# Editing a nanobody against a DUF7674 protein

The target was a DUF7674 domain-containing protein from Actinomycetes.

Target sequence: MTTPGVPPTDGTTPQPPAPGAPGGSAPAPAASPDVRFVEELVAELPGFADAYEAHVFNENGVLPHVFFMDVVEETVQAFLGEESDVPDWRRTLDFLEERTGSDTPEVQAVIVTSFLNDLPYPGQPGHDIVRHLPPRMAATFSRIRPKG

Starting nanobody, numbered sequentially: QVQLQESGGGLVQAGGSLRLSCAASGRTFDIQRTGWFRQAPGKEREFVAAIADAFGRAKYVDSVKGRFTISRDNSKNTVYLEMNSLKPEDTAVYYCGARYRDKLPGRRRETDYYWGQGTQVTVSS

Backbone model:
Amino acid sequence: MTTPGVPPTDGTTPQPPAPGAPGGSAPAPAASPDVRFVEELVAELPGFADAYEAHVFNENGVLPHVFFMDVVEETVQAFLGEESDVPDWRRTLDFLEERTGSDTPEVQAVIVTSFLNDLPYPGQPGHDIVRHLPPRMAATFSRIRPKG
Amino acid sequence: QVQLQESGGGLVQAGGSLRLSCAASGRTFDIQRTGWFRQAPGKEREFVAAIADAFGRAKYVDSVKGRFTISRDNSKNTVYLEMNSLKPEDTAVYYCGARYRDKLPGRRRETDYYWGQGTQVTVSS
């Protein structure tokens, strides 16, 4: 029988620091570009705050490709009108579109492999959202998933 | 409301394979995703893999890509982690965790996840 809400490990441990200089005072580690991208998304679209806080607690830090499993789920829920507690799907698509094609590889990997590639397949609920992708995302989606 | 039971851990030689199972019972219909995490002695818990129940998509930490495969059997409410080409660095207690979609009034962040008790994996050189 599992204990609800209490992991068997110390799931409340603060995010481990990035590797620093040995034995001395190191500068505070900077968040990687994909982690900053997630934090910027949550700051601009506060409807993701609950998912973000749960993610940080349960995943022991920010894992952008895993967090985007939540972003896809909540965006599709919003598109289908199934949940009012999630961010506006059009605003989420606009946020991602502004950053699609940027020269930051870590961010592009998240958008392409963990958002666009993870959208519903034909026959799954919410697949129609692909017809609403803004231009850069639509072009990228057509290349990675030519059959839809 | 959800109970998770891991199994399949053990001792294996480097290069060997194991299959971990995470069987879920109780209110399983609202599980959004199930993931595997591991914790080696003296280290922080780390993410290994997760599978989203709605779309079946899987994500992996880089160090296990190509060696580990997460999968789901909905008829058994069970998620598997197939671990191939095991290395001594994979030695850890492996935990499964399930993210639950149902948000109750007054919910706390940690109650959105249910955890199993863990299963030991030891990879000898």

All structures and outcomes here are computed predictions, and none was measured in an experiment.

## The CDR3 and CDR2 contacts

The first design carried Arg99→Phe in the binder's CDR3, where the arginine formed a salt bridge with target Asp70. It was predicted to bind far more weakly than the starting baseline, and no reliable pose emerged. An uncharged ring cannot pair with a carboxylate, which probably explains the loss.

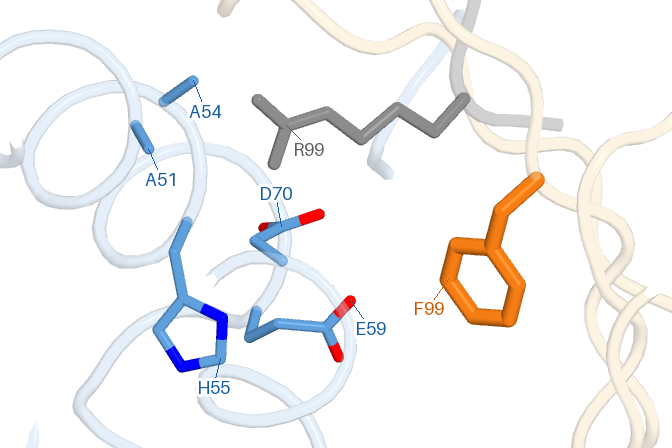
Arg99→Phe near target Glu59 and Asp70, with the old side chain gray, the new one orange and target residues blue. Here and below, any dashes link polar atoms that lie close in one sampled model; the discussion ignores those that don't recur across predictions.

Next came Phe55→Lys in CDR2 with Arg107→His in CDR3. The phenylalanine rested against target Val72, Val76 and Pro120, while Arg107 had no lasting contact. The pair was predicted to be very damaging and left the binder's placement uncertain. Putting a charge on that nonpolar patch is the likelier culprit, although the edits were not separated.

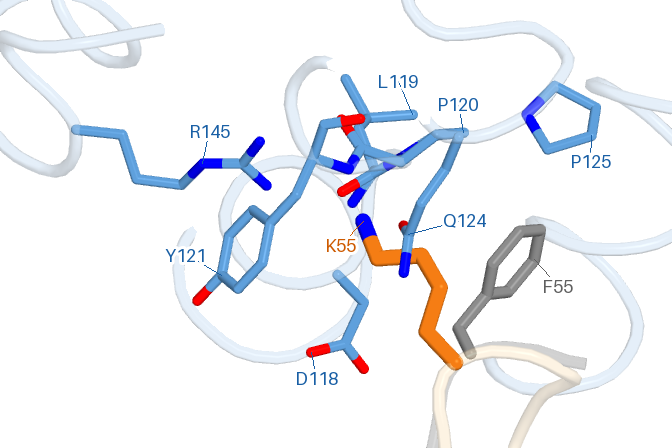
Phe55→Lys beside target Pro120, Tyr121 and Gln124, overlaid on the baseline pose.

Lys59→Met changed a busy CDR2 residue. The lysine lay against target Met69 and Ser114, hydrogen-bonded to Ser114 and the Thr113 backbone, and formed a salt bridge with Asp118. The modelled interface deteriorated sharply, with no dependable pose. Methionine offers similar reach but lacks the charged amine that those polar contacts presumably required.

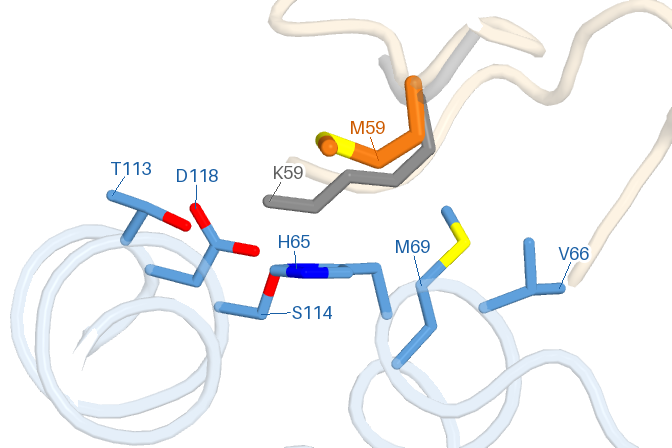
Lys59→Met among target Met69, Thr113, Ser114 and Asp118, overlaid on the baseline pose.

## Around target Asp70 and Pro120

Arg33→Tyr in CDR1 was combined with Arg99→His. Both arginines paired with target Asp70, and Arg33 also bridged to Glu59 and touched Met69. This design was expected to be a much weaker binder. In a shifted pose, Tyr33 met target Val66 and Met69, and His99 hydrogen-bonded to Asp70. Those contacts apparently could not replace three salt bridges.

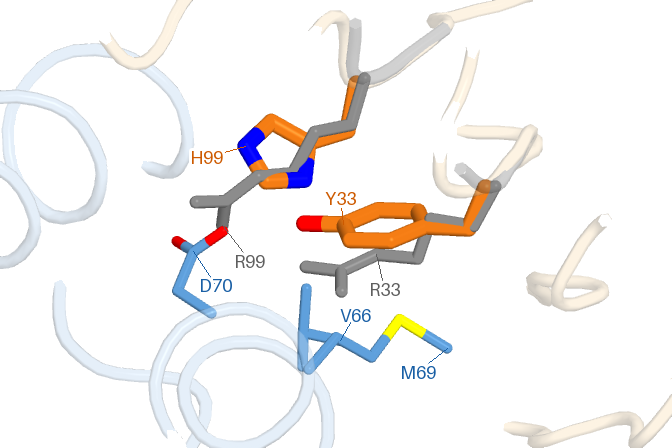
Arg33→Tyr and Arg99→His with target Val66, Met69 and Asp70.

Phe55→Leu put a smaller hydrophobe in place of the ring on target Val72, Val76 and Pro120, while Arg107→Gly removed a side chain with no regular partner. Predicted binding fell steeply. The binder moved, leaving Leu55 against target Gln124 and Gly107 grazing Glu83 through Asp85. The patch may need a larger side chain, though glycine could also have loosened CDR3.

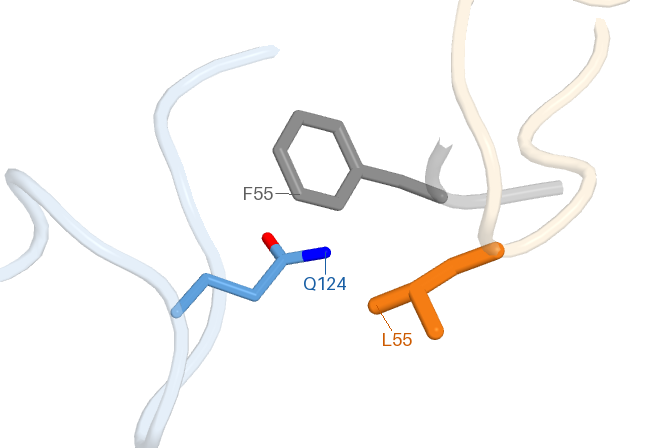
Phe55→Leu beside target Gln124.

Arg107→Thr then changed that unpartnered CDR3 position alone. It was predicted to be tolerated, about level with the baseline, and was not kept. The pose shifted, but threonine found no stable contact either. The arginine therefore seemed dispensable, which cast more suspicion on position 55 in the earlier pairs.

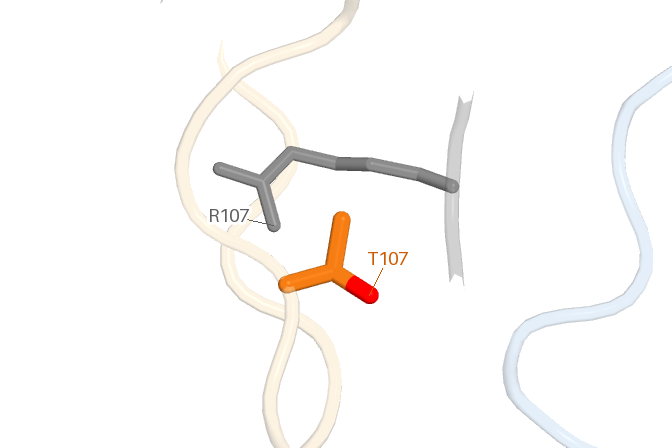
Arg107→Thr, with no target residue close enough to draw.

## The charged center and its CDR3 flank

Arg33→Lys kept the positive charge facing target Glu59 and Asp70, next to Met69. The result was expected to be a far weaker binder, and it had no convincing pose. Charge alone seemed insufficient: arginine's longer reach and broad guanidinium group may suit these acids better.

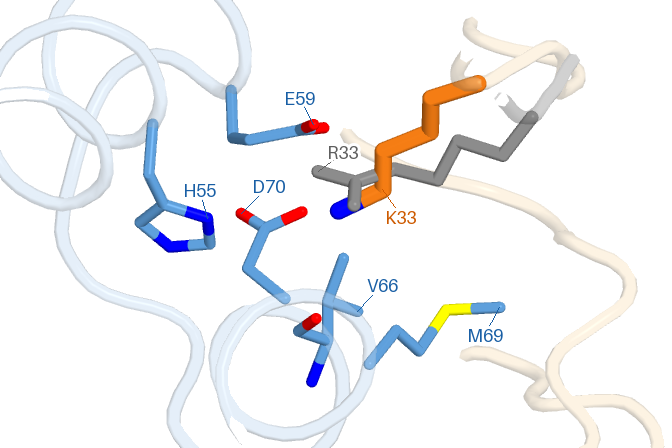
Arg33→Lys near target Glu59, Met69 and Asp70, overlaid on the baseline pose.

Lys59→Ala trimmed away the side chain that reached target Met69, Thr113, Ser114 and Asp118. The edit was predicted to be severely damaging, and the complex could not be modelled with confidence. As with methionine, the missing amine was a likely cause, and alanine gave up the packing too.

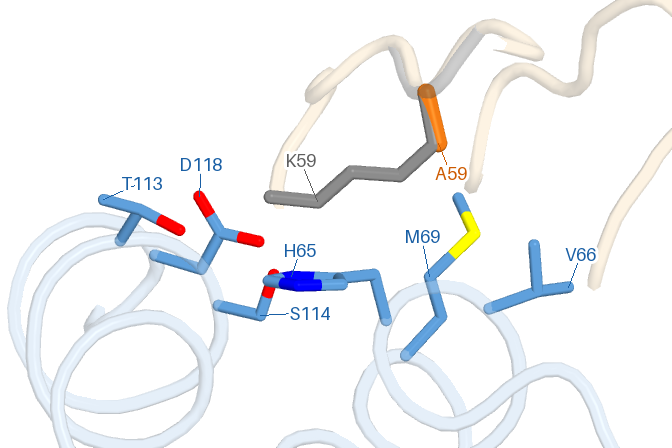
Lys59→Ala near target Met69, Ser114 and Asp118, overlaid on the baseline pose.

Two CDR3 edits followed, Arg109→Gln and Tyr113→Leu. The arginine had no persistent partner, whereas the tyrosine lay on target Asn58 and hydrogen-bonded to Glu59. The modelled interface deteriorated badly. Leu113 still touched Asn58 in the altered pose, but the bond to Glu59 was gone, as was one between binder Arg57 and target Tyr121. Losing either the aromatic ring or a positive charge near this acidic target could have mattered.

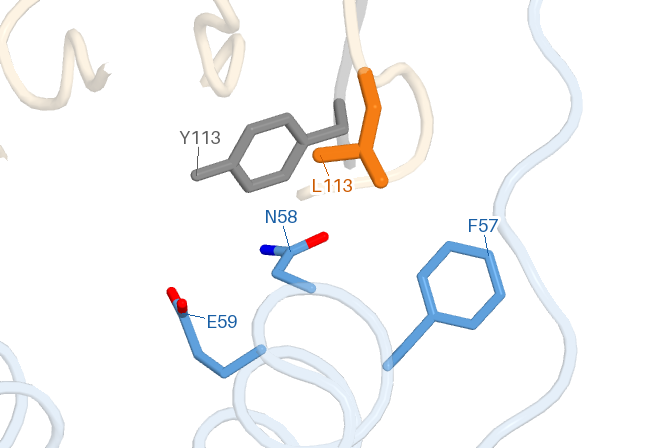
Tyr113→Leu beside target Phe57, Asn58 and Glu59.

Another design swapped basic residues through Lys59→Arg and Arg101→Lys. Lys59 held its network around target Ser114 and Asp118, and Arg101 in CDR3 paired with Glu73. Predicted binding was much weaker, with no trustworthy pose. Both charges survived, so side-chain shape probably mattered at one or both sites.

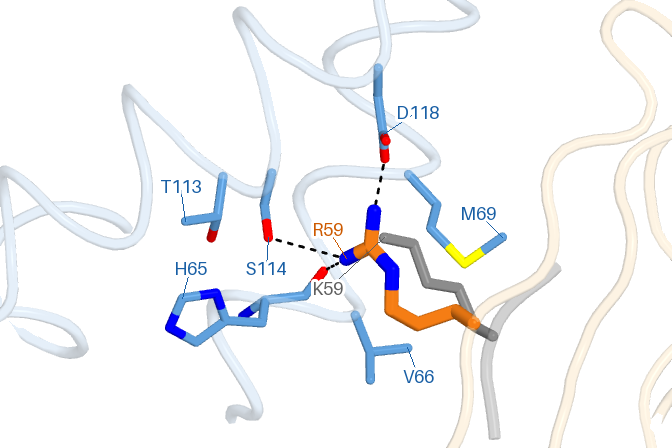
Lys59→Arg among target Thr113, Ser114 and Asp118.

Tyr113→Trp enlarged the ring that sat on target Asn58 and removed the hydroxyl bonded to Glu59. This design was predicted to bind more tightly and became the baseline. Trp113 kept the Asn58 contact, but the pose shifted and target Glu59 lost both that hydrogen bond and its salt bridge to binder Arg33. A broader ring may have packed better, although the contacts did not explain the gain.

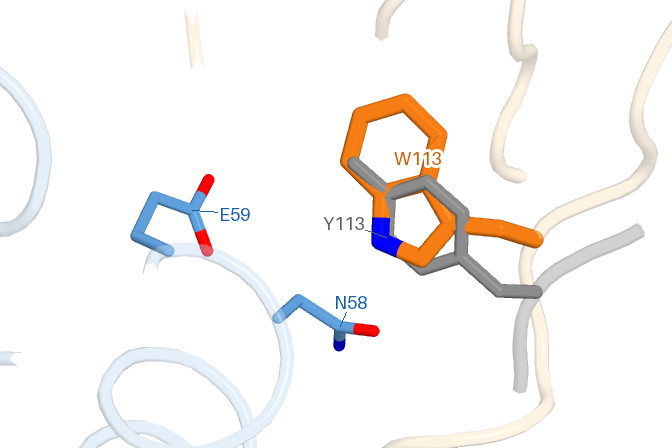
Tyr113→Trp beside target Asn58 and Glu59.

Arg99→Tyr came with the reversal Trp113→Tyr, changing residues that contacted target Asp70 and Asn58, respectively. Against the new baseline, the pair was predicted to be highly damaging. Tyr113 stayed on Asn58, while Tyr99 settled on target Ala51 and Ala54, and binder Arg101 traded Glu73 for Glu74. The lost Asp70 salt bridge was a plausible cause, though the reversal may have contributed.

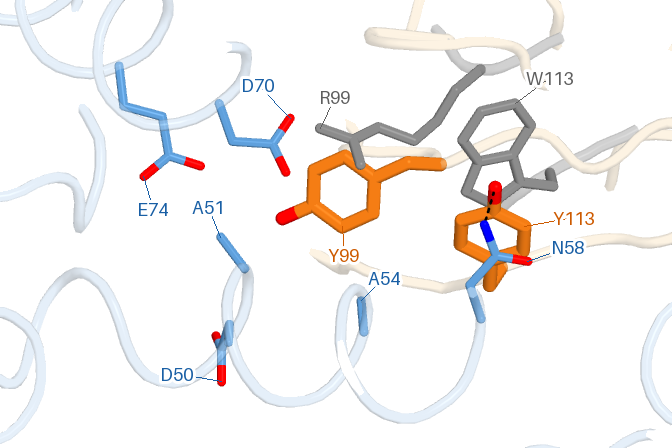
Arg99→Tyr and Trp113→Tyr near target Ala51, Ala54, Asn58 and Asp70.

## Along the target's acidic helix

Arg33→Ala was paired with Ala54→Thr in the binder's CDR2. Arg33 touched target Met69 and paired with Asp70, and the alanine's backbone hydrogen-bonded to target Gln124. A much weaker binder was expected, and no credible pose was found. Given the result for lysine at 33, losing the arginine may have been enough.

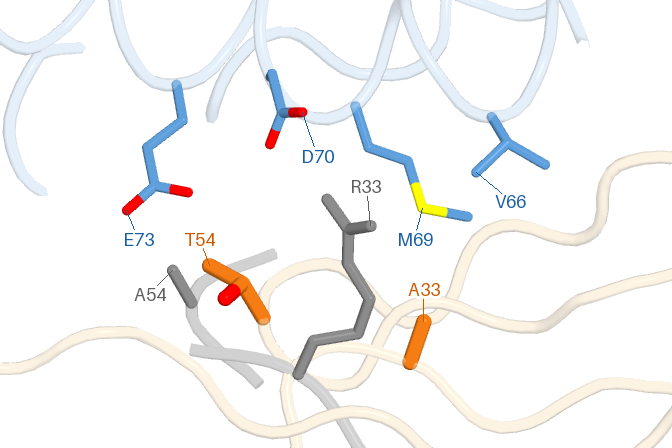
Arg33→Ala and Ala54→Thr near target Met69, Asp70 and Glu73.

The next binder edits were Phe29→Ser in CDR1 and Ala54→Arg. Phe29 had no consistent contact, and the alanine offered only its backbone bond to target Gln124. The modelled interface improved, and both edits joined Trp113 in the baseline. Arg54 kept that bond and added salt bridges to target Glu73 and Glu82, while Ser29 remained unengaged. The new charge pairs were a plausible reason, but the pose also moved and neither edit was tried alone.

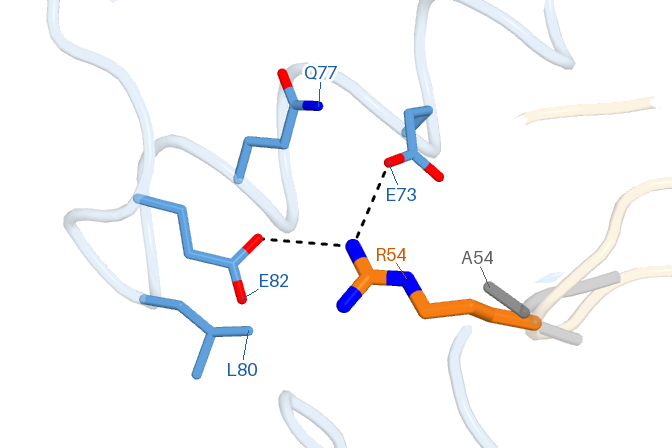
Ala54→Arg near target Glu73, Gln77, Leu80 and Glu82.

Arg99→Tyr was then made by itself, again replacing a partner of target Asp70. It was predicted to bind far more weakly. The tyrosine only brushed target Ala54 and Asp70, and the displaced binder lost its backbone bond from Arg54 to target Gln124. Like phenylalanine, a neutral ring seemed unable to stand in for the charge.

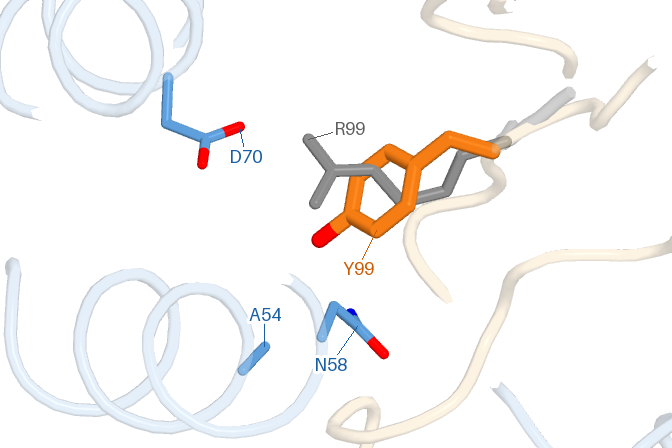
Arg99→Tyr near target Ala54, Asn58 and Asp70.

Ala58→Thr, at a CDR2 position with no sustained contact, accompanied Trp113→Tyr over target Asn58. The combination was predicted to be advantageous and became the baseline. Tyr113 lay against target Ala54, Asn58 and Glu59 and regained its hydrogen bond to Glu59. As the pose adjusted, binder Gln32 bonded to target Gln77. Thr58 found no steady partner but may have influenced its loop, so neither edit could take sole credit.

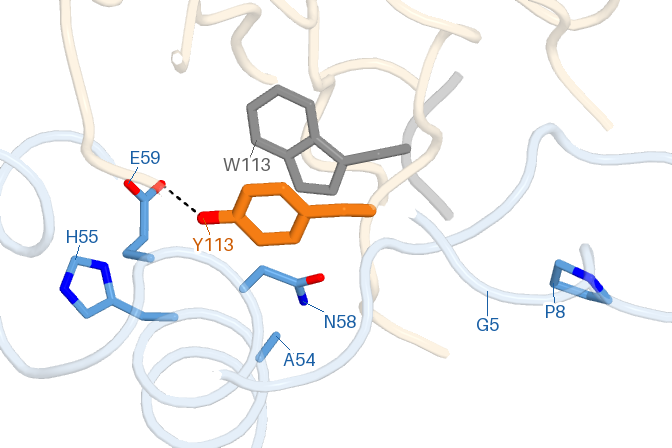
Trp113→Tyr beside target Ala54, Asn58 and Glu59.

## The whole interface

That last design was the best overall, with a confidently modelled interface and much tighter predicted binding than the start. It retained Phe29→Ser, Ala54→Arg and Ala58→Thr, with position 113 back to tyrosine.

Final sequence: QVQLQESGGGLVQAGGSLRLSCAASGRTSDIQRTGWFRQAPGKEREFVAAIADRFGRTKYVDSVKGRFTISRDNSKNTVYLEMNSLKPEDTAVYYCGARYRDKLPGRRRETDYYWGQGTQVTVSS

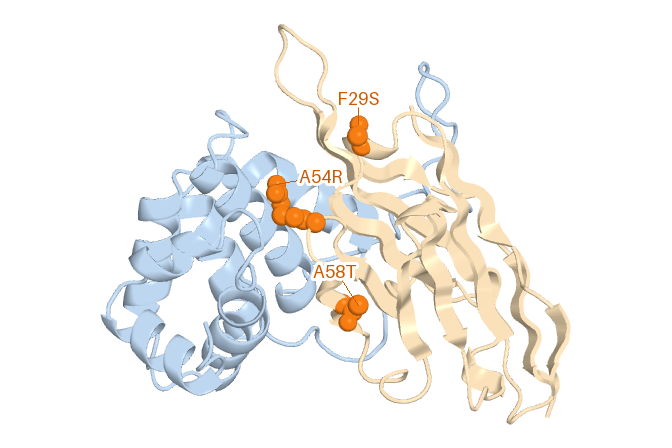
The final complex, with the target pale blue, the binder pale orange and changed side chains as orange spheres.

The predictions favor a binder that meets this target's acids with precisely placed positive charges. They call for arginine at binder positions 33 and 99 around target Asp70, and lysine at 59 for Thr113, Ser114 and Asp118. On evidence from paired edits only, they also favor Arg54 reaching target Glu73 and Glu82, and keeping Arg101 near Glu73 and Glu74.

Aromatic rings appear to suit two other binder positions: phenylalanine at 55 over target Val76 and Pro120, and tyrosine or tryptophan at 113 over target Asn58. The changes to avoid are neutral replacements at 33, 59 or 99, probably leucine in place of either ring, and casual swaps between lysine and arginine, which can preserve the charge yet lose the modelled fit.